Scientist: An arginine, followed by two prolines in a loop, stands out at this site on the phosphate ABC transporter substrate-binding protein from Zoogloeaceae. The binder is a nanobody, numbered sequentially along its chain rather than by an antibody scheme.

The target sequence is: MAIHIVTAEQGHLRQLQRDEAELLFLGRRTTAADGTPVILIDLPAGPIRDRFYLLLTGKNPQQTRAYWSRQVFTGRARPPLEAHSIEQAIEWLLQTPGTVAYLPASNGDARLRVLMRLQ

The starting nanobody is: QVQLQQSGGGLVQAGGSLRLSCAASGRTLSTYNMGWFRQAPGKEREFVGGISASDGSTTYADSVRGRFTISRDDAKATVYLQMNSLKPEDTAVYYCATQPKFVTDLSWAYAHIWGQGTQVTVSS

Structure prediction before any mutation:
């Protein structure tokens, strides 16, 4: 299952490099390399989220949970804002330019721009 | 991409008033909650107050409640901070910021676009 990192078509951010995306989704940066502020959206817990973090960061679900528990406990970062569904994630992307999410490639939408492809 | 341009500010005597403005370029305010923050020298940035996009409701930090008022003008895509009864401890750089309308968390942890900052100095 291919996963795409996406934003709204009218958004300023046009692409992401892999290293940028990893730093953003691990909460180590809040802006893209060009200085564009980014708000990240997580999908609900499940196979798509697990595959995304494995492909992007190399962390399995347990490692991802441990990473975020440490970041939250030390006050260094919060995980991305979690949408309730893929549909809600798309609504948030379209409502607010500057938001970034990941979706299965099968959920393609002409109103969204692909910033990066995983797999 | 929306940008926030701040204006207003300056030097004022204690007891005086100032109005700060925060204008959003290229968009309406209808999809953003707007917040005001301030940072005094040597201190952490702190929340001053905010206005909800969904119903226009406002919230204020206890230190400014009753003295500061947030309003918005949708035709000008501008949010205002009216500061009355100013005190020397209100001296700070004031920032406006946005977060998406769908964020209901009052922590403002997801504020993503910030204005450039406006100095307010209150002399005794």
């Amino acid at each position: 299952m291919a996963i795409h990192i996406v934003t709204a078509e009218q958004g300023h951010l046009r692409q992401l490099q892999r290293d940028e995306a990893e730093l953003l989704f691990l909460g180590r940066r809040t802006t893209a390399a060009d200085g564009t502020p980014v708000i990240l959206i997580d999908l609900p817990a499940g196979p798509i989220r697990d595959r995304f973090y494995l492909l992007l960061t190399g962390k399995n679900p347990q490692q991802t949970r441990a990473y975020w528990s440490r970041q939250v406990f030390t006050g260094r970062a919060r995980p991305p804002l979690e949408a309730h569904s893929i549909e809600q994630a798309i609504e948030w992307l379209l409502q607010t330019p500057g938001t970034v999410a990941y979706l299965p490639a099968s959920n393609g939408d002409a109103r969204l721009r692909v910033l990066m492809r995983l797999q | 991409q929306v940008q926030l341009q701040q204006s207003g500010g300056g030097l004022v005597q204690a007891g005086g008033s100032l109005r700060l403005s925060c204008a959003a370029s290229g968009r309406t305010l209808s999809t953003y909650n707007m917040g005001w923050f301030r940072q005094a020298p040597g201190k952490e940035r702190e929340f001053v107050g905010g206005i909800s996009a969904s119903d226009g409701s406002t919230t204020y930090a206890d230190s400014v409640r009753g003295r500061f008022t947030i309003s918005r003008d949708d035709a000008k895509a501008t949010v205002y901070l009216q500061m009355n009864s100013l005190k020397p401890e209100d001296t700070a750089v004031y920032y406006c910021a946005t977060q998406p309308k769908f964020v209901t968390d009052l922590s403002w942890a997801y504020a993503h676009i910030w204005g450039q900052g406006t100095q307010v100095t209150v002399s005794s």

Colleague: That residue is the target's Arg78. Every structure and binding outcome we discuss is computed, not measured. At the start, the binder's CDR3 loop meets Arg78 and its neighbours Pro79 and Leu81, along with Ile39, Trp92 and Thr96. CDR1 lies against the target's Thr96 and Pro97, and the binder's Gln1 rests on the target's His12.

Scientist: What comes of changing tyrosine 110 to asparagine in CDR3?

Colleague: Predicted binding is weaker, so the starting nanobody remains the working design. Tyr110 hydrogen-bonds to the backbone of the target's Pro79 and lies against Leu81. The variant has no reliable modelled position, so its contacts are unknown, but asparagine is probably too short and polar to do both jobs.

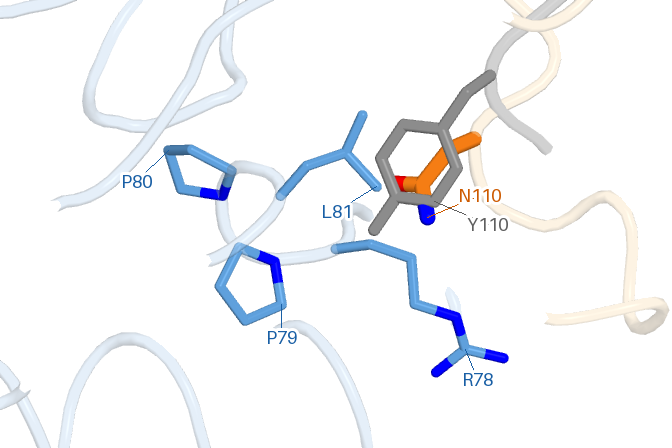
Tyrosine 110 to asparagine, with the old side chain in gray, the new one in orange, and the target's Arg78, Pro79, Pro80 and Leu81 in blue. Only one of the repeated predictions is pictured each time, with dashes for its possible hydrogen bonds; only those that persist from model to model count as bonds in the text.

Scientist: And next door, alanine 109 to tyrosine?

Colleague: This gives stronger predicted binding, and the change enters the working design. Alanine only rests against the target's Arg78, whereas tyrosine covers both Ala77 and Arg78 and hydrogen-bonds to the arginine's backbone. The binder's Phe102 also picks up the target's Thr99. A broad ring with a polar tip seems well suited to this loop.

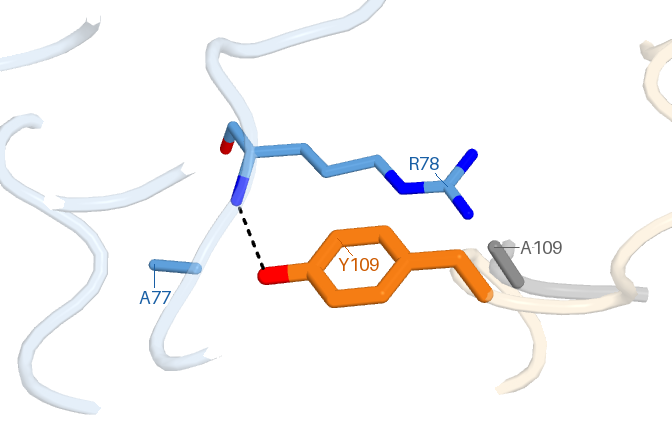
Alanine 109 to tyrosine, beside the target's Ala77 and Arg78.

Scientist: Staying in CDR3, how does phenylalanine 102 to valine fare?

Colleague: Predicted binding is far weaker, and phenylalanine stays. Its ring sits against the target's Trp92, in a helix, and Thr99, in a strand. The valine variant cannot be placed with confidence. A short, branched side chain likely fails to reach the surface that the ring covers.

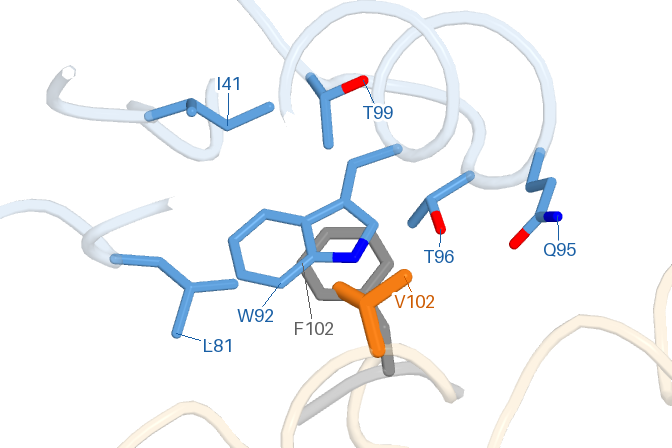
Phenylalanine 102 to valine, with target residues including Leu81, Trp92 and Thr99.

Scientist: What about phenylalanine 102 to leucine?

Colleague: That variant is also predicted to bind far more weakly and is dropped. No dependable arrangement replaces the one with the ring on the target's Trp92 and Thr99. Leucine is hydrophobic and longer than valine, so hydrophobicity alone appears insufficient here.

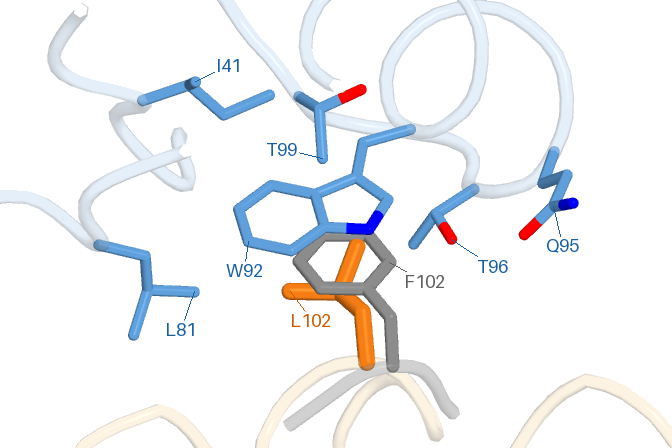
Phenylalanine 102 to leucine, near the target's Ile41, Leu81, Trp92 and Thr99.

Scientist: Over in CDR1, what does arginine 27 to tyrosine do?

Colleague: Predicted binding is about the same, so the working design keeps arginine. By now Arg27 only grazes the target's Pro97. Tyrosine settles against that proline, as aromatic rings often do, and the binder's Phe102 gains contact with the target's Thr96. The added contacts bring no clear benefit.

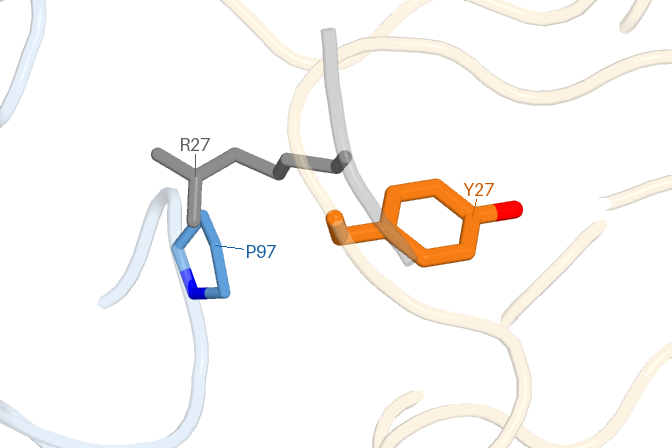
Arginine 27 to tyrosine at the target's Pro97, with the old binder laid onto the new pose.

Scientist: And threonine 31 to serine, in the same loop?

Colleague: It leaves predicted binding essentially unchanged and is not carried forward. Threonine leans on the target's Gln95, while serine, which lacks the methyl group, hydrogen-bonds to that residue's backbone. One modest interaction may simply be traded for another.

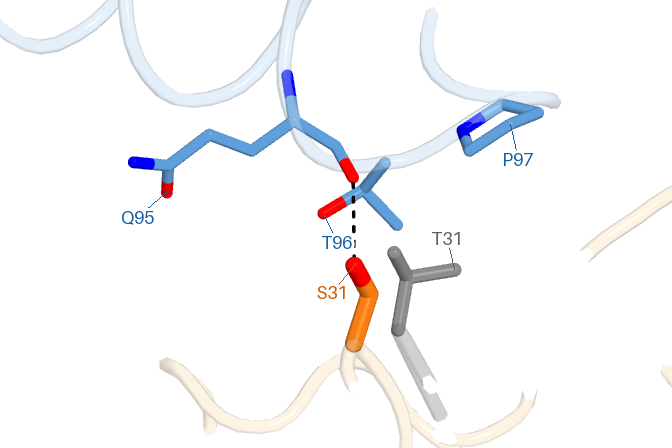
Threonine 31 to serine, alongside the target's Gln95, Thr96 and Pro97.

Scientist: Back in CDR3, what follows from aspartate 105 to tyrosine?

Colleague: Weaker predicted binding, so aspartate is retained. Its negative charge forms a salt bridge with the target's Arg78. Tyrosine is neutral and only brushes Arg78 and Leu81, which presumably does not make up for the lost pairing.

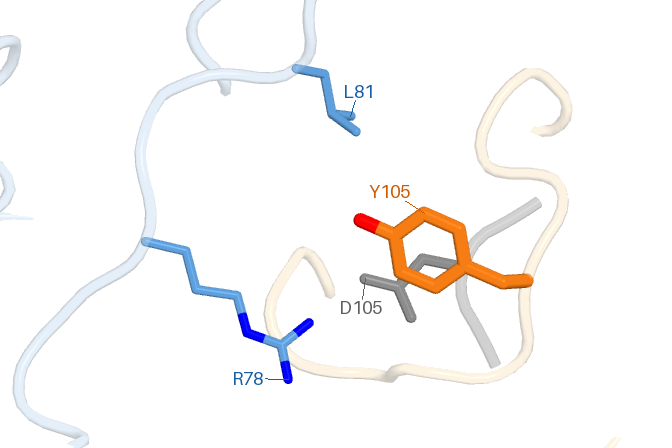
Aspartate 105 to tyrosine, with the target's Arg78 and Leu81.

Scientist: How does phenylalanine 102 to asparagine compare with the working design?

Colleague: Its predicted binding is far weaker, and it is set aside. The variant has no trustworthy pose to compare with the ring's fit on the target's Trp92 and Thr99. A small polar amide is plausibly a poor partner for tryptophan's broad, largely nonpolar surface.

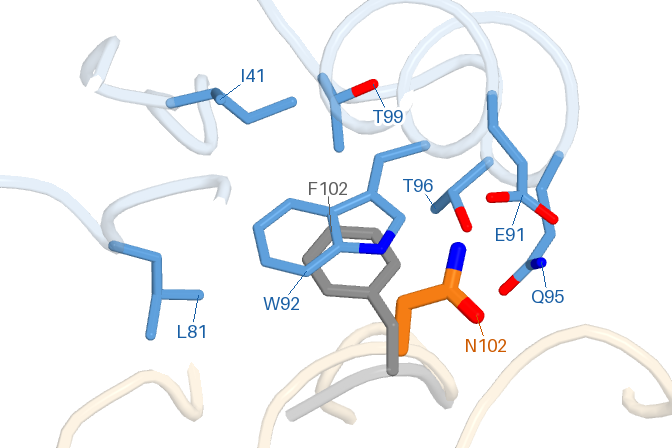
Phenylalanine 102 to asparagine, with the variant laid onto the earlier design's pose near the target's Leu81, Trp92 and Thr99.

Scientist: What happens with serine 107 to tryptophan, also in CDR3?

Colleague: Binding is predicted to be much weaker, so serine remains. Ser107 hydrogen-bonds to the target's Arg78 in the working design, and with tryptophan the binder's placement becomes uncertain. The cause could be the missing hydroxyl, crowding by the large ring, or both.

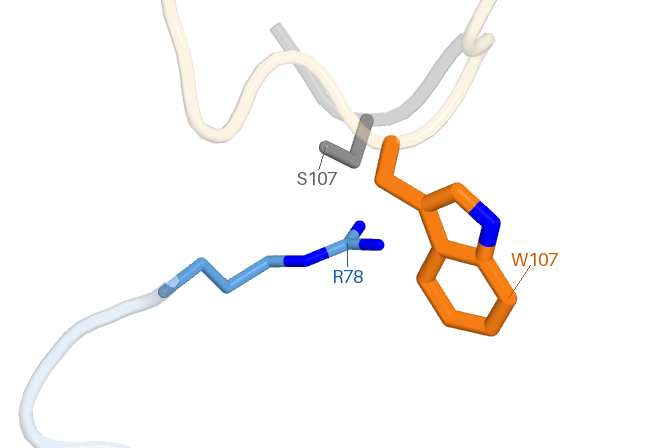
Serine 107 to tryptophan, next to the target's Arg78.

Scientist: Returning to CDR1, what about threonine 31 to isoleucine?

Colleague: Predicted binding is stronger, and Ile31 joins the working design alongside Tyr109. Where threonine rests on the target's Gln95, isoleucine makes only glancing contact with Gln95, Thr96 and Pro97. A more hydrophobic side chain may suit this spot, but the contacts do not explain the gain.

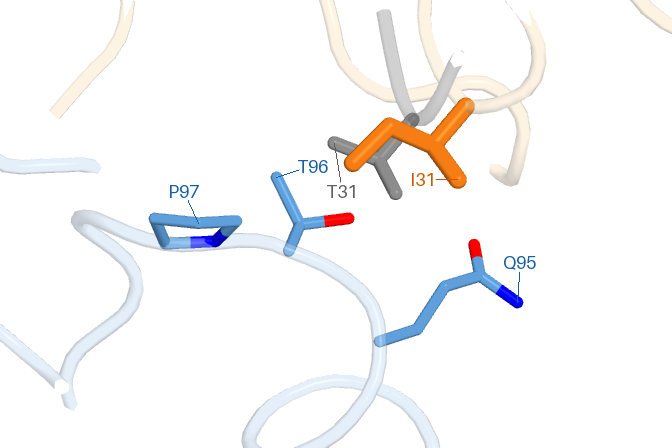
Threonine 31 to isoleucine, by the target's Gln95, Thr96 and Pro97.

Scientist: With Ile31 in place, how does phenylalanine 102 to leucine come out?

Colleague: Once again predicted binding is far weaker, and phenylalanine is kept. The ring still lies on the target's Trp92 and Thr99, and the leucine variant still has no well-defined pose. Together with valine and asparagine, this suggests that the position depends on a large, flat aromatic side chain.

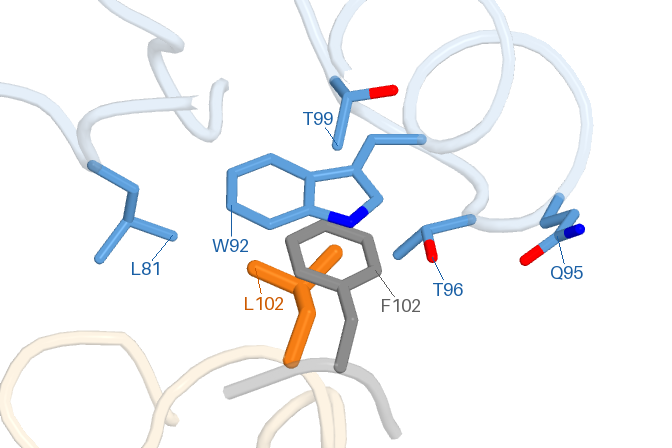
Phenylalanine 102 to leucine, with the target's Leu81, Trp92, Gln95, Thr96 and Thr99.

Scientist: What is the effect of tyrosine 109 to leucine?

Colleague: The variant has weaker predicted binding, so tyrosine stays. Leucine keeps contact with the target's Arg78 but gives up Ala77 and the backbone hydrogen bond. The binder also loses the Asp105 salt bridge and the Ser107 hydrogen bond to Arg78, although its His112 gains contact with the target's Pro37. Tyrosine may help hold the arginine where those other partners can reach it.

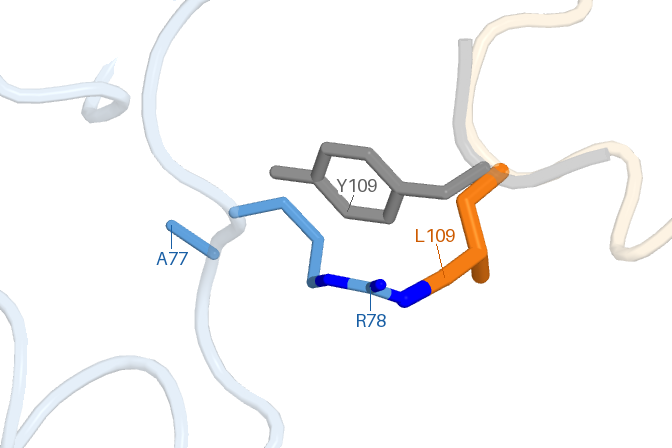
Tyrosine 109 to leucine, at the target's Ala77 and Arg78.

Scientist: Further along CDR3, how about alanine 111 to isoleucine?

Colleague: It strengthens predicted binding and becomes part of the working design. Alanine has no consistent contact with the target, and isoleucine itself only skims the target's Ile39. The larger difference is at the binder's His112, which now hydrogen-bonds to the backbone of the target's Pro37 and nestles against Pro37 and Val38. The benefit may therefore be indirect, with the bulkier residue positioning its neighbour.

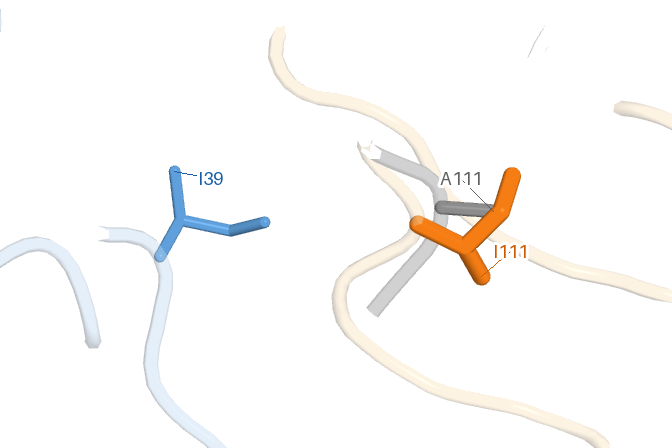
Alanine 111 to isoleucine, near the target's Ile39.

Scientist: And tyrosine 109 to arginine?

Colleague: Predicted binding becomes far weaker, so Tyr109 is retained. The new arginine still lies against the target's Arg78, but that brings positive charges close together. The Ala77 contact and backbone hydrogen bond disappear, as does the bond from the binder's Ser107 to Arg78. Repulsion is a likely reason why the loss is so large.

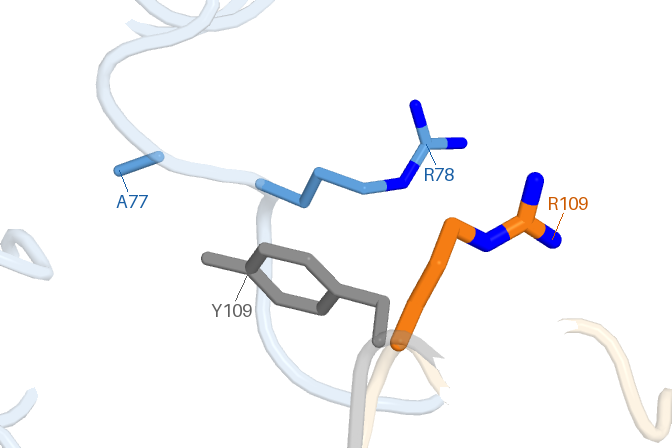
Tyrosine 109 to arginine, with the target's Ala77 and Arg78.

Scientist: What does isoleucine 113 to histidine do in CDR3?

Colleague: Predicted binding is stronger, and the change is adopted. Both side chains sit against the target's Pro37, so the direct contact says little. The binder's neighbouring His112, however, gains a hydrogen bond to the backbone of the target's Gly98, which suggests a helpful adjustment of the loop.

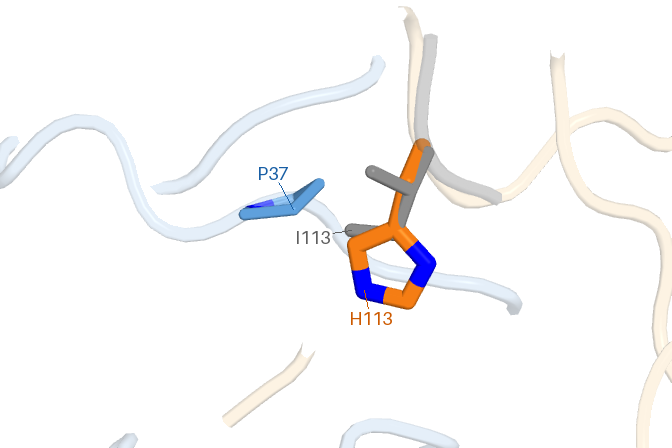
Isoleucine 113 to histidine, beside the target's Pro37.

Scientist: Which design comes out best overall?

Colleague: The one combining alanine 109 to tyrosine, threonine 31 to isoleucine, alanine 111 to isoleucine and isoleucine 113 to histidine. Its predicted binding is far stronger than the starting nanobody's, and its interface is modelled with confidence.

Its sequence is: QVQLQQSGGGLVQAGGSLRLSCAASGRTLSIYNMGWFRQAPGKEREFVGGISASDGSTTYADSVRGRFTISRDDAKATVYLQMNSLKPEDTAVYYCATQPKFVTDLSWYYIHHWGQGTQVTVSS

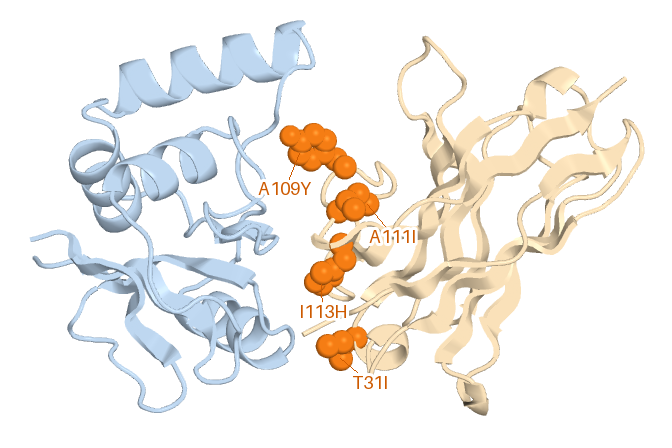
The whole final complex, with the target in pale blue, the binder in pale orange and the side chains that differ from the start as orange spheres.

Scientist: So what does this target want from a binder?

Colleague: The predictions favor an interface carried by CDR3, with aromatic rings and hydrogen bonds to the target's backbone. They favor phenylalanine at 102 against the target's Leu81, Trp92 and Thr99, and tyrosines at 109 and 110 along the target's loop from Ala77 to Leu81. Near the target's Arg78, a small serine at 107 and an acidic aspartate at 105 are preferred to the bulky replacements tried, though the salt bridge is not among the final design's contacts.

Isoleucine at 111 and histidine at 113 are also favored, apparently because they help the binder's His112 engage the backbone at the target's Pro37 and Gly98. CDR1 looks more tolerant, with a preference for isoleucine at 31. The predictions argue against smaller, nonaromatic residues at 102, 109 or 110, against tryptophan at 107, and against a positive charge at 109, beside the target's arginine.